The binder covers a strongly acidic face of its target, a carrier domain-containing protein from Pseudomonadota. This surface is built from short helices and the loops between them, with hydrophobic side chains lying among the aspartates and glutamates.

Target sequence: MPLQNQLIEMLAQILQLNASSVIIMDGGTPLLGAIPEFDSMAVVTIITALEERFGFVVDDDEIDASVFETVGSLTVFVEAKLQEG

The starting design is an antibody Fv: VH: EVQLVESGPALVKPTQTLTLTCSFSGFSVSTSGFRVSWIRQPPGKALEWLALIESTTYYDYITYSSSLKTRLTISKDTSKSQVVLTMTNMDPVDTATYYCARKGDGDPRLRVILVLWGRGTLVTVSS VL: QPVLTQPPSASGTPGQRVTISCSGSSSNFGRKRVSWYQQVPGTAPKLLIYGNDKRPSGVPDRFSGSKSATSASLAISGLQSEDEADYYCAAADSEVLFGRVFGGGTKLTVL

This is the structural model for those sequences.
Amino acid sequence: MPLQNQLIEMLAQILQLNASSVIIMDGGTPLLGAIPEFDSMAVVTIITALEERFGFVVDDDEIDASVFETVGSLTVFVEAKLQEG
Amino acid sequence: EVQLVESGPALVKPTQTLTLTCSFSGFSVSTSGFRVSWIRQPPGKALEWLALIESTTYYDYITYSSSLKTRLTISKDTSKSQVVLTMTNMDPVDTATYYCARKGDGDPRLRVILVLWGRGTLVTVSS
Amino acid sequence: QPVLTQPPSASGTPGQRVTISCSGSSSNFGRKRVSWYQQVPGTAPKLLIYGNDKRPSGVPDRFSGSKSATSASLAISGLQSEDEADYYCAAADSEVLFGRVFGGGTKLTVL
């Protein structure tokens, strides 16, 4: 499964999004501030889930609000973390 | 070159609301990815982070220090190239030099820390 | 609450190497990246070190940083009289997303 689709699935589970919302999600879908369920607590939960699923560690200085701007920006961040090692 | 200048009243009475302005030159606050924080420093004491505003394509993300969040409001005024901090119910213990500071550019790790600081403005809270 | 603890003072003579420590009290301090600021009295802080050990352009290489799971250190080699200042460590807040916390500061005296 492509990474972006894996992330959409993860977001849908964590944010408890309905199927009609998930079906239209793509790389351009806005996240933080656009989806009501995507708040600062959700950010913490998503980071923890990323670490558990992909086995990397996220340093606090590696993230800002732009990482969570869209599904695409989150995908790019996760791709970069996976290539580190 | 980008510069930040804080402005506001030098003297505020207890219970009044403080309004501080951070003005930018050489930079547009409408640019996605800008992040500005407010920090204060009581005379002879340590730096204390207060609040930030960070622009994304779709909205401005805002957060506050947990201890002061009920008293703080941060916003930006794109037309004036300004960020504004409001702090309610001022008390003499809030006497401090107030700074605004901006993230860096280029290196991703500079984009999450405070790189460019204004010179600060002293606010005295006294009856 | 997570607090960054620094010694309140440090001293050295010109030419010496001085270190200033920064200890984190939170269990996740090992994941945090530390930045260091110099503040000459009456001026705004200036960034010396970011990402634990990186120097921004214009900062002399006699300033260096390091980090372990429980502490960070700023080292100043070849100490000069103009290094007399307050030094602050900073890191991400453990509770406030994208928030920052500062250490209590260390006053460095050059003897």
């Amino acid at each position: 499964m492509p990474l972006q689709n894996q992330l959409i699935e993860m977001l849908a589970q964590i944010l408890q999004l309905n199927a009609s919302s998930v079906i239209i999600m793509d790389g351009g879908t806005p996240l933080l501030g656009a989806i009501p369920e995507f708040d600062s607590m959700a950010v913490v939960t998503i980071i923890t889930a990323l670490e558990e699923r992909f086995g990397f560690v996220v340093d606090d200085d590696e993230i800002d609000a732009s990482v969570f701007e869209t599904v695409g920006s989150l995908t790019v961040f996760v791709e970069a973390k996976l290539q580190e090692g | 070159e980008v510069q930040l200048v804080e402005s506001g009243p030098a003297l505020v009475k207890p219970t009044q609301t403080l309004t501080l302005t951070c003005s930018f030159s050489g930079f547009s606050v409408s640019t996605s990815g800008f992040r500005v924080s407010w920090i204060r420093q009581p005379p002879g004491k340590a730096l204390e982070w207060l609040a930030l505003i960070e622009s994304t394509t779709y909205y401005d993300y805002i957060t506050y220090s947990s201890s002061l969040k009920t008293r703080l409001t941060i916003s930006k005024d794109t037309s004036k190239s300004q960020v504004v901090l409001t702090m309610t119910n001022m008390d003499p213990v809030d006497t401090a030099t107030y700074y605004c500071a901006r993230k860096g550019d280029g290196d991703p790790r500079l984009r999450v820390i405070l790189v460019l600081w204004g010179r600060g403005t002293l606010v005295t809270v006294s009856s | 609450q997570p607090v960054l603890t620094q010694p309140p003072s440090a001293s050295g003579t010109p030419g010496q190497r001085v270190t200033i420590s920064c200890s984190g009290s939170s269990s996740n301090f090992g994941r945090k990246r530390v930045s260091w600021y110099q503040q000459v009295p009456g001026t705004a802080p200036k960034l010396l070190i970011y990402g634990n050990d990186k120097r921004p352009s214009g900062v002399p290489d006699r300033f260096s940083g390091s980090k372990s799971a429980t502490s960070a250190s700023l080292a100043i080699s070849g100490l000069q009289s103009e290094d007399e200042a307050d030094y602050y460590c900073a890191a991400a807040d453990s509770e406030v997303l994208f928030g920052r916390v500062f250490g209590g500061g260390t006053k460095l005296t050059v003897l």

Binder residues carry the prefix H: for the heavy chain or L: for the light chain, and target residues have no prefix. Numbering is sequential along each chain. All structures and binding outcomes here come from computation, not experiment.

At the outset, CDR-H2 lies across Pro30, Leu32, Gly33, Ala65 and Glu69. CDR-H3 and the light chain meet the acidic run from Asp59 to Asp64, and the light chain also reaches Ser40, Val43 and Glu51. Each mutant is built on the current lead, initially the starting design, and compared with it.

## Leucine at H:59

Leucine in place of H:Tyr59, in CDR-H2, is predicted to be tolerated, and the current lead stays. Tyrosine hydrogen-bonds to the backbone of Leu32 and rests against Leu32 and Gly33. Leucine has no hydroxyl and keeps only the Gly33 contact, which suggests that the hydrogen bond contributes little overall.

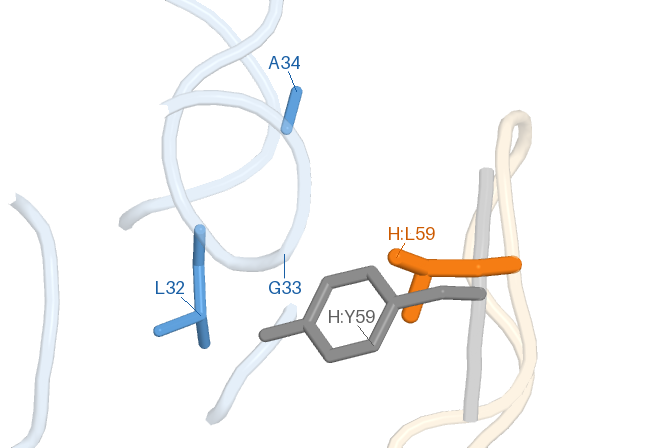
Leucine in place of H:Tyr59 near Leu32, Gly33 and Ala34, with the old side chain gray, the new one orange and target residues blue. Only one of the repeated predictions is pictured each time, with dashes for its possible hydrogen bonds; a bond that most other predictions lack is treated as absent in the text.

## Leucine at L:98

With leucine in place of L:Phe98, in CDR-L3, the modelled interaction gets weaker, and the mutation is dropped. The phenyl ring lies against Ile63, Asp64 and Ala65. The mutant cannot be placed reliably on the target, so its contacts are unknown, though a smaller side chain plausibly covers this patch less well.

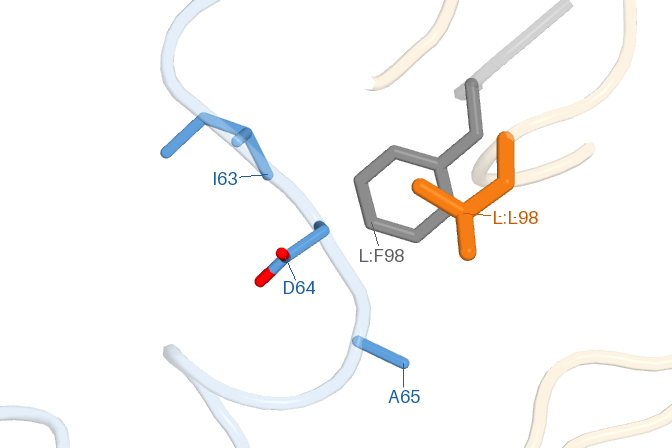
Leucine in place of L:Phe98, beside Ile63, Asp64 and Ala65.

## Glutamate at H:61

Glutamate in place of H:Tyr61, in CDR-H2, leaves predicted affinity about the same and is not kept. Tyrosine touches Leu32 and Ala65, whereas glutamate reaches only Ala65. Trading a ring for a negative charge has little net effect even on this acidic target, so the position appears fairly permissive.

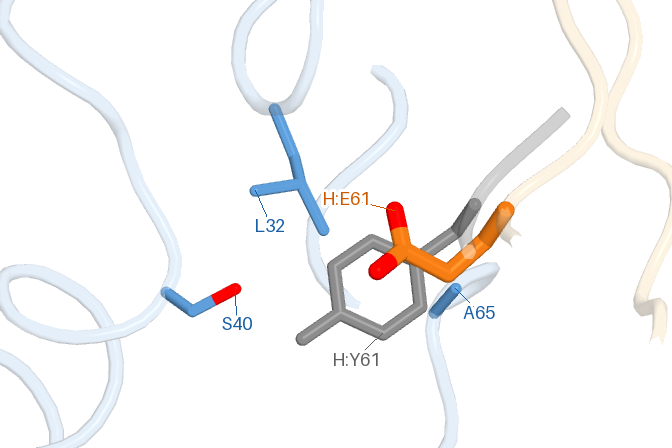
Glutamate in place of H:Tyr61, with Leu32, Ser40 and Ala65.

## Glycine at H:113

Glycine in place of H:Ile113, in CDR-H3, is expected to hurt, so isoleucine stays. Isoleucine only grazes Asp61, and glycine makes no lasting contact. Elsewhere, H:Lys103 gains a salt bridge with Asp64, while L:Arg33 stops resting against Asp61. So light a direct contact hardly explains the result; glycine may instead loosen a loop that the bulkier residue helps to shape.

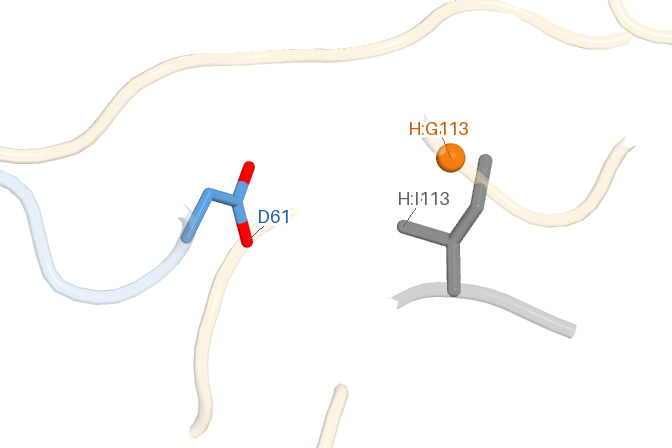
Glycine in place of H:Ile113, near Asp61.

## Threonine at H:59

Predicted affinity holds steady with threonine in place of H:Tyr59, and the current lead is unchanged. Like leucine, threonine keeps the contact with Gly33 but neither touches Leu32 nor bonds to its backbone. A small polar residue thus seems to serve about as well as the aromatic ring.

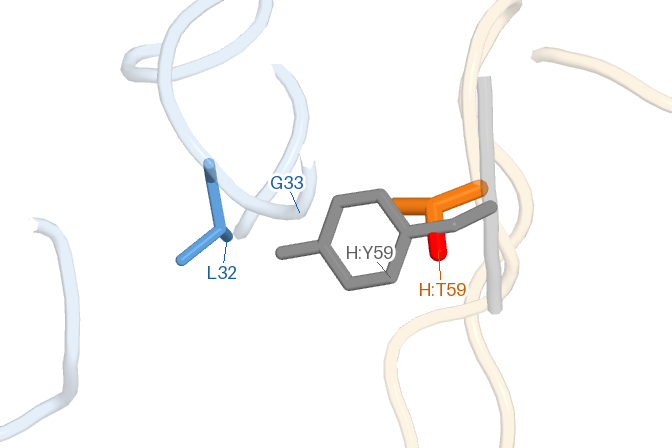
Threonine in place of H:Tyr59, beside Leu32 and Gly33.

## Isoleucine at H:59

Isoleucine in place of H:Tyr59 is predicted to be advantageous, and this mutant becomes the current lead. It also gives up the hydrogen bond, but unlike leucine and threonine it stays against both Leu32 and Gly33. The likely explanation is shape: isoleucine branches close to the backbone, as threonine does, yet is longer and wholly nonpolar, which suits a leucine neighbour.

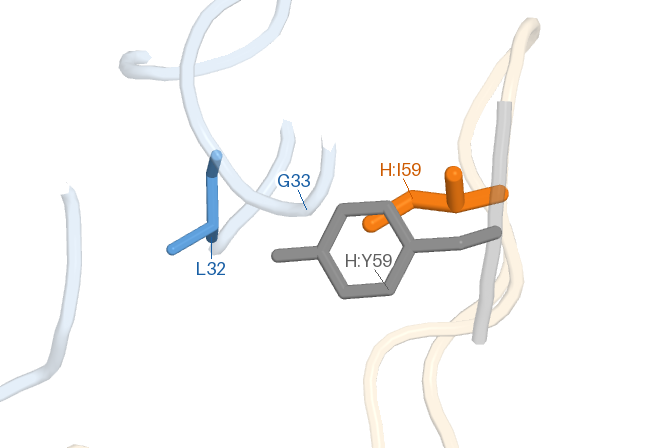
Isoleucine in place of H:Tyr59, beside Leu32 and Gly33.

## Serine at L:95

On the lead that now carries H:Ile59, serine in place of L:Glu95 makes no real difference to the modelled interaction and is not adopted. Neither side chain at this CDR-L3 position stays in contact with the target. Removing a negative charge might seem useful against an acidic protein, but this one is probably too far away to matter.

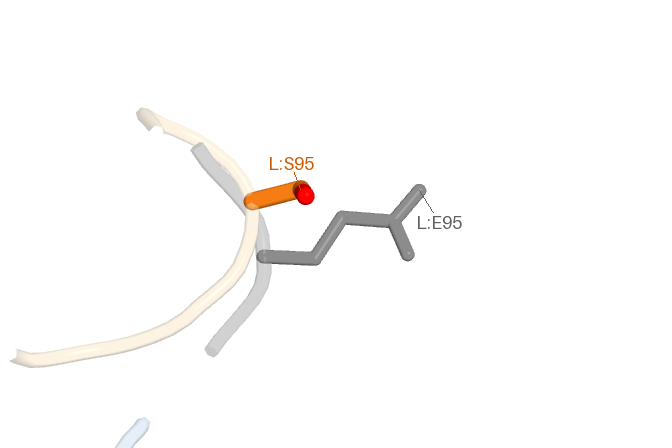
Serine in place of L:Glu95, with no target residue close enough to be drawn.

## Isoleucine at H:54

Predicted affinity decreases sharply with isoleucine in place of H:Glu54, in CDR-H2, and the mutation is discarded. The glutamate sits near the like charge of Asp64, but it also fits against Asp64 and Ala65 and hydrogen-bonds to the Ala65 backbone. Isoleucine cannot make that side-chain bond, and the mutant has no dependable modelled position on the target. The polar anchor probably outweighs the repulsion.

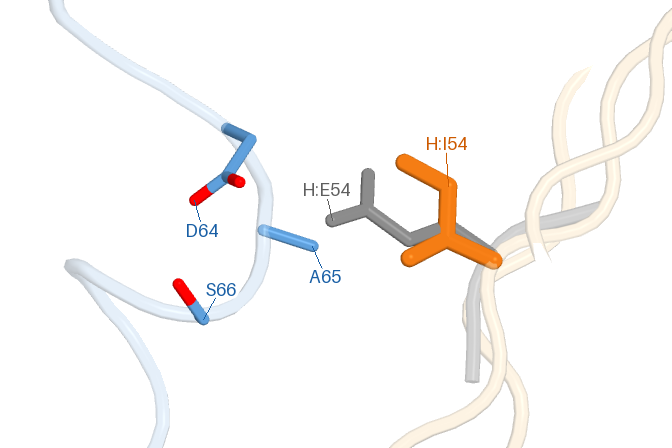
Isoleucine in place of H:Glu54, laid onto the earlier design's pose beside Asp64, Ala65 and Ser66.

## Valine at L:98

Valine in place of L:Phe98 is predicted to be damaging, so phenylalanine remains. Where the ring spans Ile63, Asp64 and Ala65, valine reaches only Asp64, and the neighbouring L:Leu97 loses touch with Ser40. Together with the leucine result, this suggests that hydrophobic character is not enough here and that size or shape also counts.

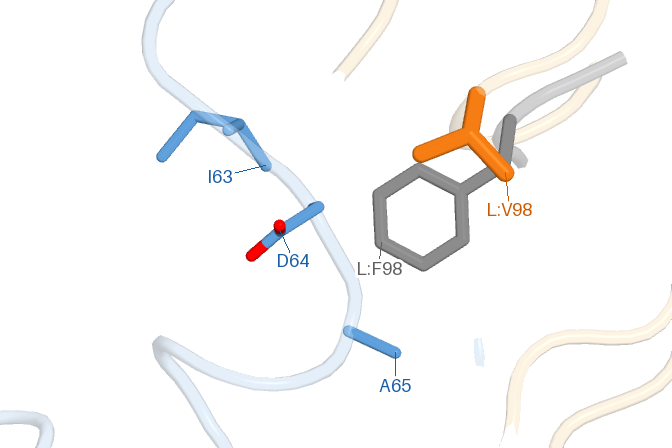
Valine in place of L:Phe98, beside Ile63, Asp64 and Ala65.

## Tyrosine at H:109

The modelled interaction is essentially unchanged by tyrosine in place of H:Arg109, in CDR-H3, and the current lead stands. In that lead, the arginine forms salt bridges with Asp59 and Asp61 and lies against Asp61. Tyrosine keeps only the packing. Meanwhile L:Arg100 picks up a salt bridge with Asp61, and L:Arg33 loses a backbone hydrogen bond to Asp60. One arginine may be substituting for another.

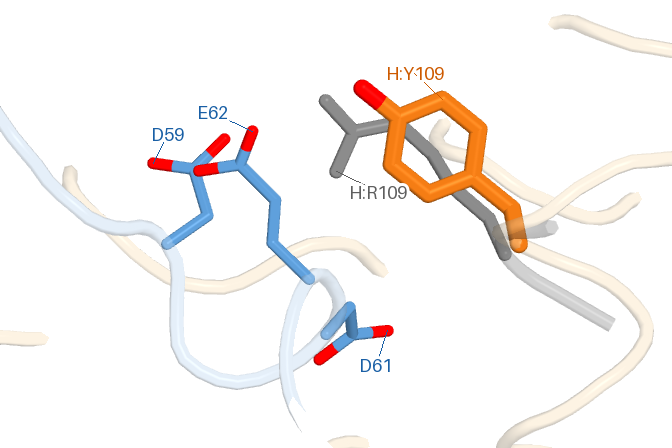
Tyrosine in place of H:Arg109, with Asp59, Asp61 and Glu62.

## Leucine at L:32

Leucine in place of L:Lys32, in CDR-L1, makes the modelled interaction weaker and is not carried forward. Lysine only brushes Asp60, while leucine settles against it. Closer contact need not be favorable: the mutation removes a positive charge near an acidic patch and may shield a carboxylate from water without offering it a polar partner.

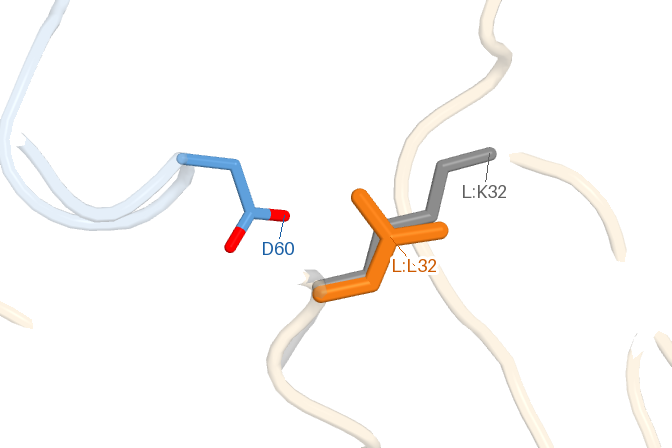
Leucine in place of L:Lys32, near Asp60.

## Serine at H:57

Serine in place of H:Thr57, in CDR-H2, is expected neither to help nor to hurt, and threonine stays. Both residues hydrogen-bond to Glu69 through backbone and side chain alike. Serine preserves the hydroxyl and lacks only a methyl group, which appears to add little.

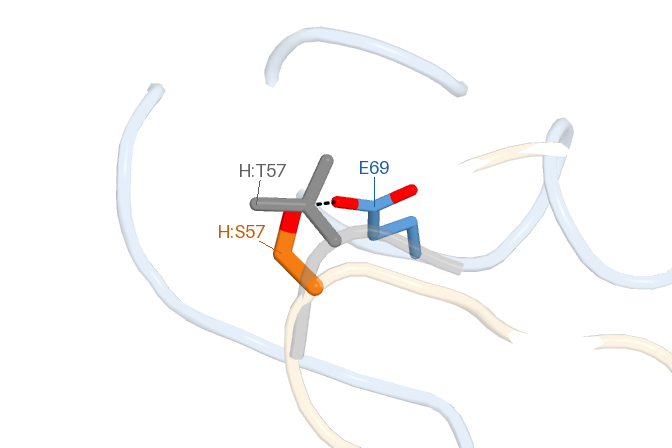
Serine in place of H:Thr57, beside Glu69.

## Glutamine at L:33

With glutamine in place of L:Arg33, in CDR-L1, predicted affinity stays level, so the current lead is retained. Glutamine loses the salt bridge with Asp59, but keeps the backbone hydrogen bond to Asp60 and the packing against Asp59 and Asp61, now extended to Asp60. H:Arg109 gains packing against Asp59, while L:Ala92 parts from Asp60. The charge seems dispensable when a polar replacement preserves the other contacts.

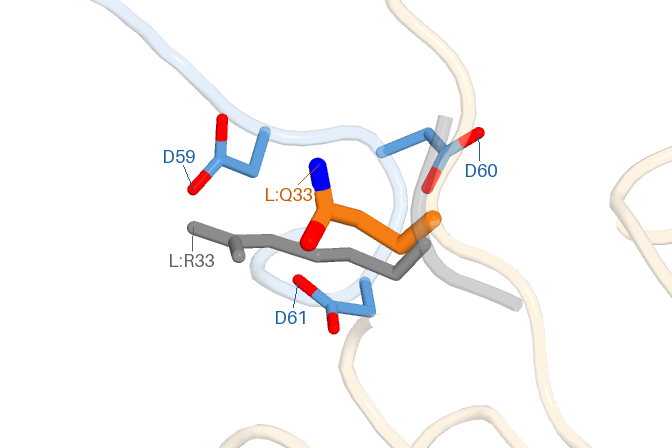
Glutamine in place of L:Arg33, with Asp59, Asp60 and Asp61.

## Leucine at L:98, alongside H:Ile59

Leucine in place of L:Phe98, this time on the lead carrying H:Ile59, decreases predicted affinity and is set aside. Here leucine touches the same residues as the ring: Ile63, Asp64 and Ala65. Elsewhere, H:Arg109 loses its hold on Asp59 and Asp61, H:Arg111 bonds to the Glu62 backbone and pairs with Asp64, and L:Arg100 pairs with Asp61. These exchanges do not clearly explain the loss, but every smaller residue tried at L:98 is consistent with the ring fitting better.

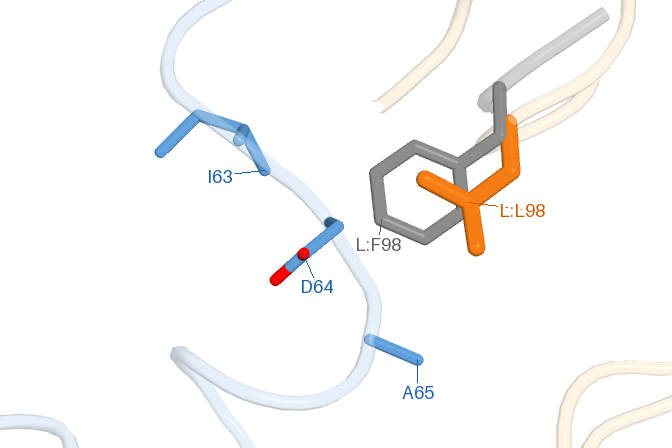
Leucine in place of L:Phe98 in the design carrying H:Ile59, beside Ile63, Asp64 and Ala65.

## Asparagine at H:112

The modelled interaction gets much stronger with asparagine in place of H:Val112, in CDR-H3, and this mutant becomes the current lead. Valine simply rests against Asp61 and Asp64. Asparagine stays against Asp61, hydrogen-bonds to the backbone of Asp60, and forms a backbone-to-backbone hydrogen bond with Asp61.

Its surroundings shift too. H:Arg35 gains a salt bridge with Asp64, and H:Arg111 lies against Glu62 and bonds to its backbone, while H:Arg109 releases Asp59 and Asp61. A similar arginine exchange accompanies leucine at L:98 without net benefit, so the amide's fit to the target backbone is a likelier source of the gain, perhaps helped by H:Arg35.

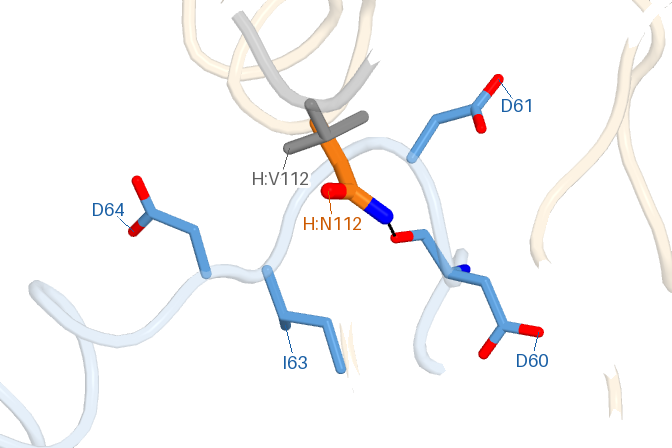
Asparagine in place of H:Val112, with Asp60, Asp61, Ile63 and Asp64.

## Arginine at H:58

On the lead carrying H:Ile59 and H:Asn112, arginine in place of H:Tyr58 is expected to hurt, and it is not kept. This CDR-H2 tyrosine covers Pro30, Glu69 and Thr70. Arginine touches only Glu69, bonding to it through the binder's backbone without forming a salt bridge. H:Thr56 gains contact with Ser66, but H:Ile59 leaves Gly33 and H:Asn112 loses its bond to Asp60. A flat ring probably suits the proline surface better than a flexible, charged chain.

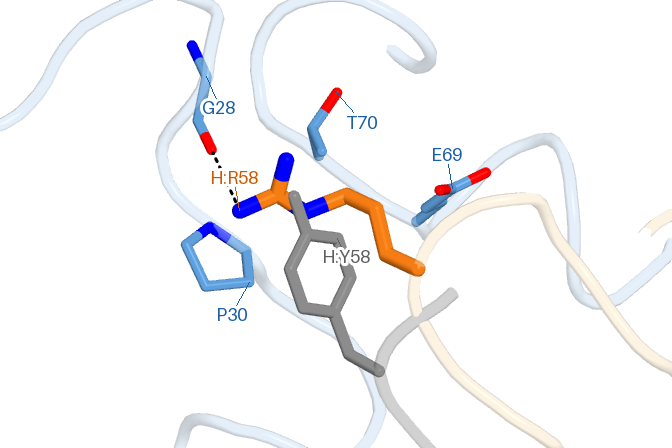
Arginine in place of H:Tyr58, with Gly28, Pro30, Glu69 and Thr70.

## The resulting design

The best design overall carries isoleucine in place of H:Tyr59 and asparagine in place of H:Val112. Its predicted binding is far stronger than that of the starting design, and its interface is modelled with confidence.

Final sequence: VH: EVQLVESGPALVKPTQTLTLTCSFSGFSVSTSGFRVSWIRQPPGKALEWLALIESTTYIDYITYSSSLKTRLTISKDTSKSQVVLTMTNMDPVDTATYYCARKGDGDPRLRNILVLWGRGTLVTVSS VL: QPVLTQPPSASGTPGQRVTISCSGSSSNFGRKRVSWYQQVPGTAPKLLIYGNDKRPSGVPDRFSGSKSATSASLAISGLQSEDEADYYCAAADSEVLFGRVFGGGTKLTVL

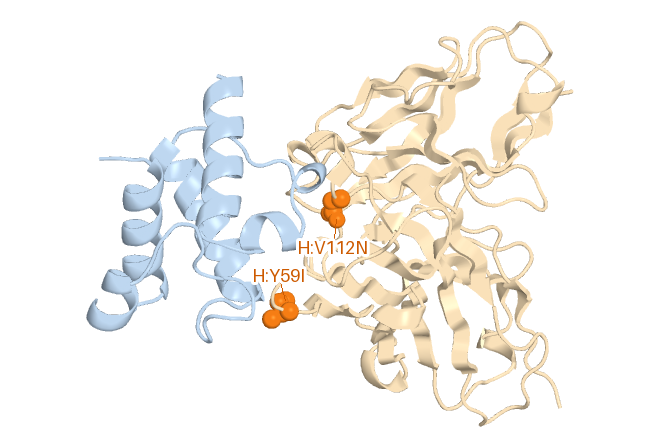
The whole final complex, with the target pale blue, the binder pale orange and the side chains that differ from the start shown as orange spheres.

## What this target wants from a binder

Along the acidic run, the predictions favor polar groups that meet the target's backbone: asparagine at H:112 for Asp60 and Asp61, and glutamate at H:54 for Ala65, despite the nearby Asp64. Arginines complement the surrounding carboxylates, although those at H:109 and L:33 can each be replaced at little predicted cost.

For packing, the predictions favor phenylalanine at L:98 over Ile63 to Ala65, tyrosine at H:58 over Pro30, Glu69 and Thr70, and isoleucine at H:59 against Leu32 and Gly33. Either threonine or serine at H:57 serves Glu69, while H:61 and L:95 accept the mutations tried.

They argue against shrinking L:Phe98, putting glycine at H:113, or exchanging the charged residues at H:54 and L:32 for aliphatic ones. Nor do they favor trading the ring at H:58 for a positive charge, however acidic the target.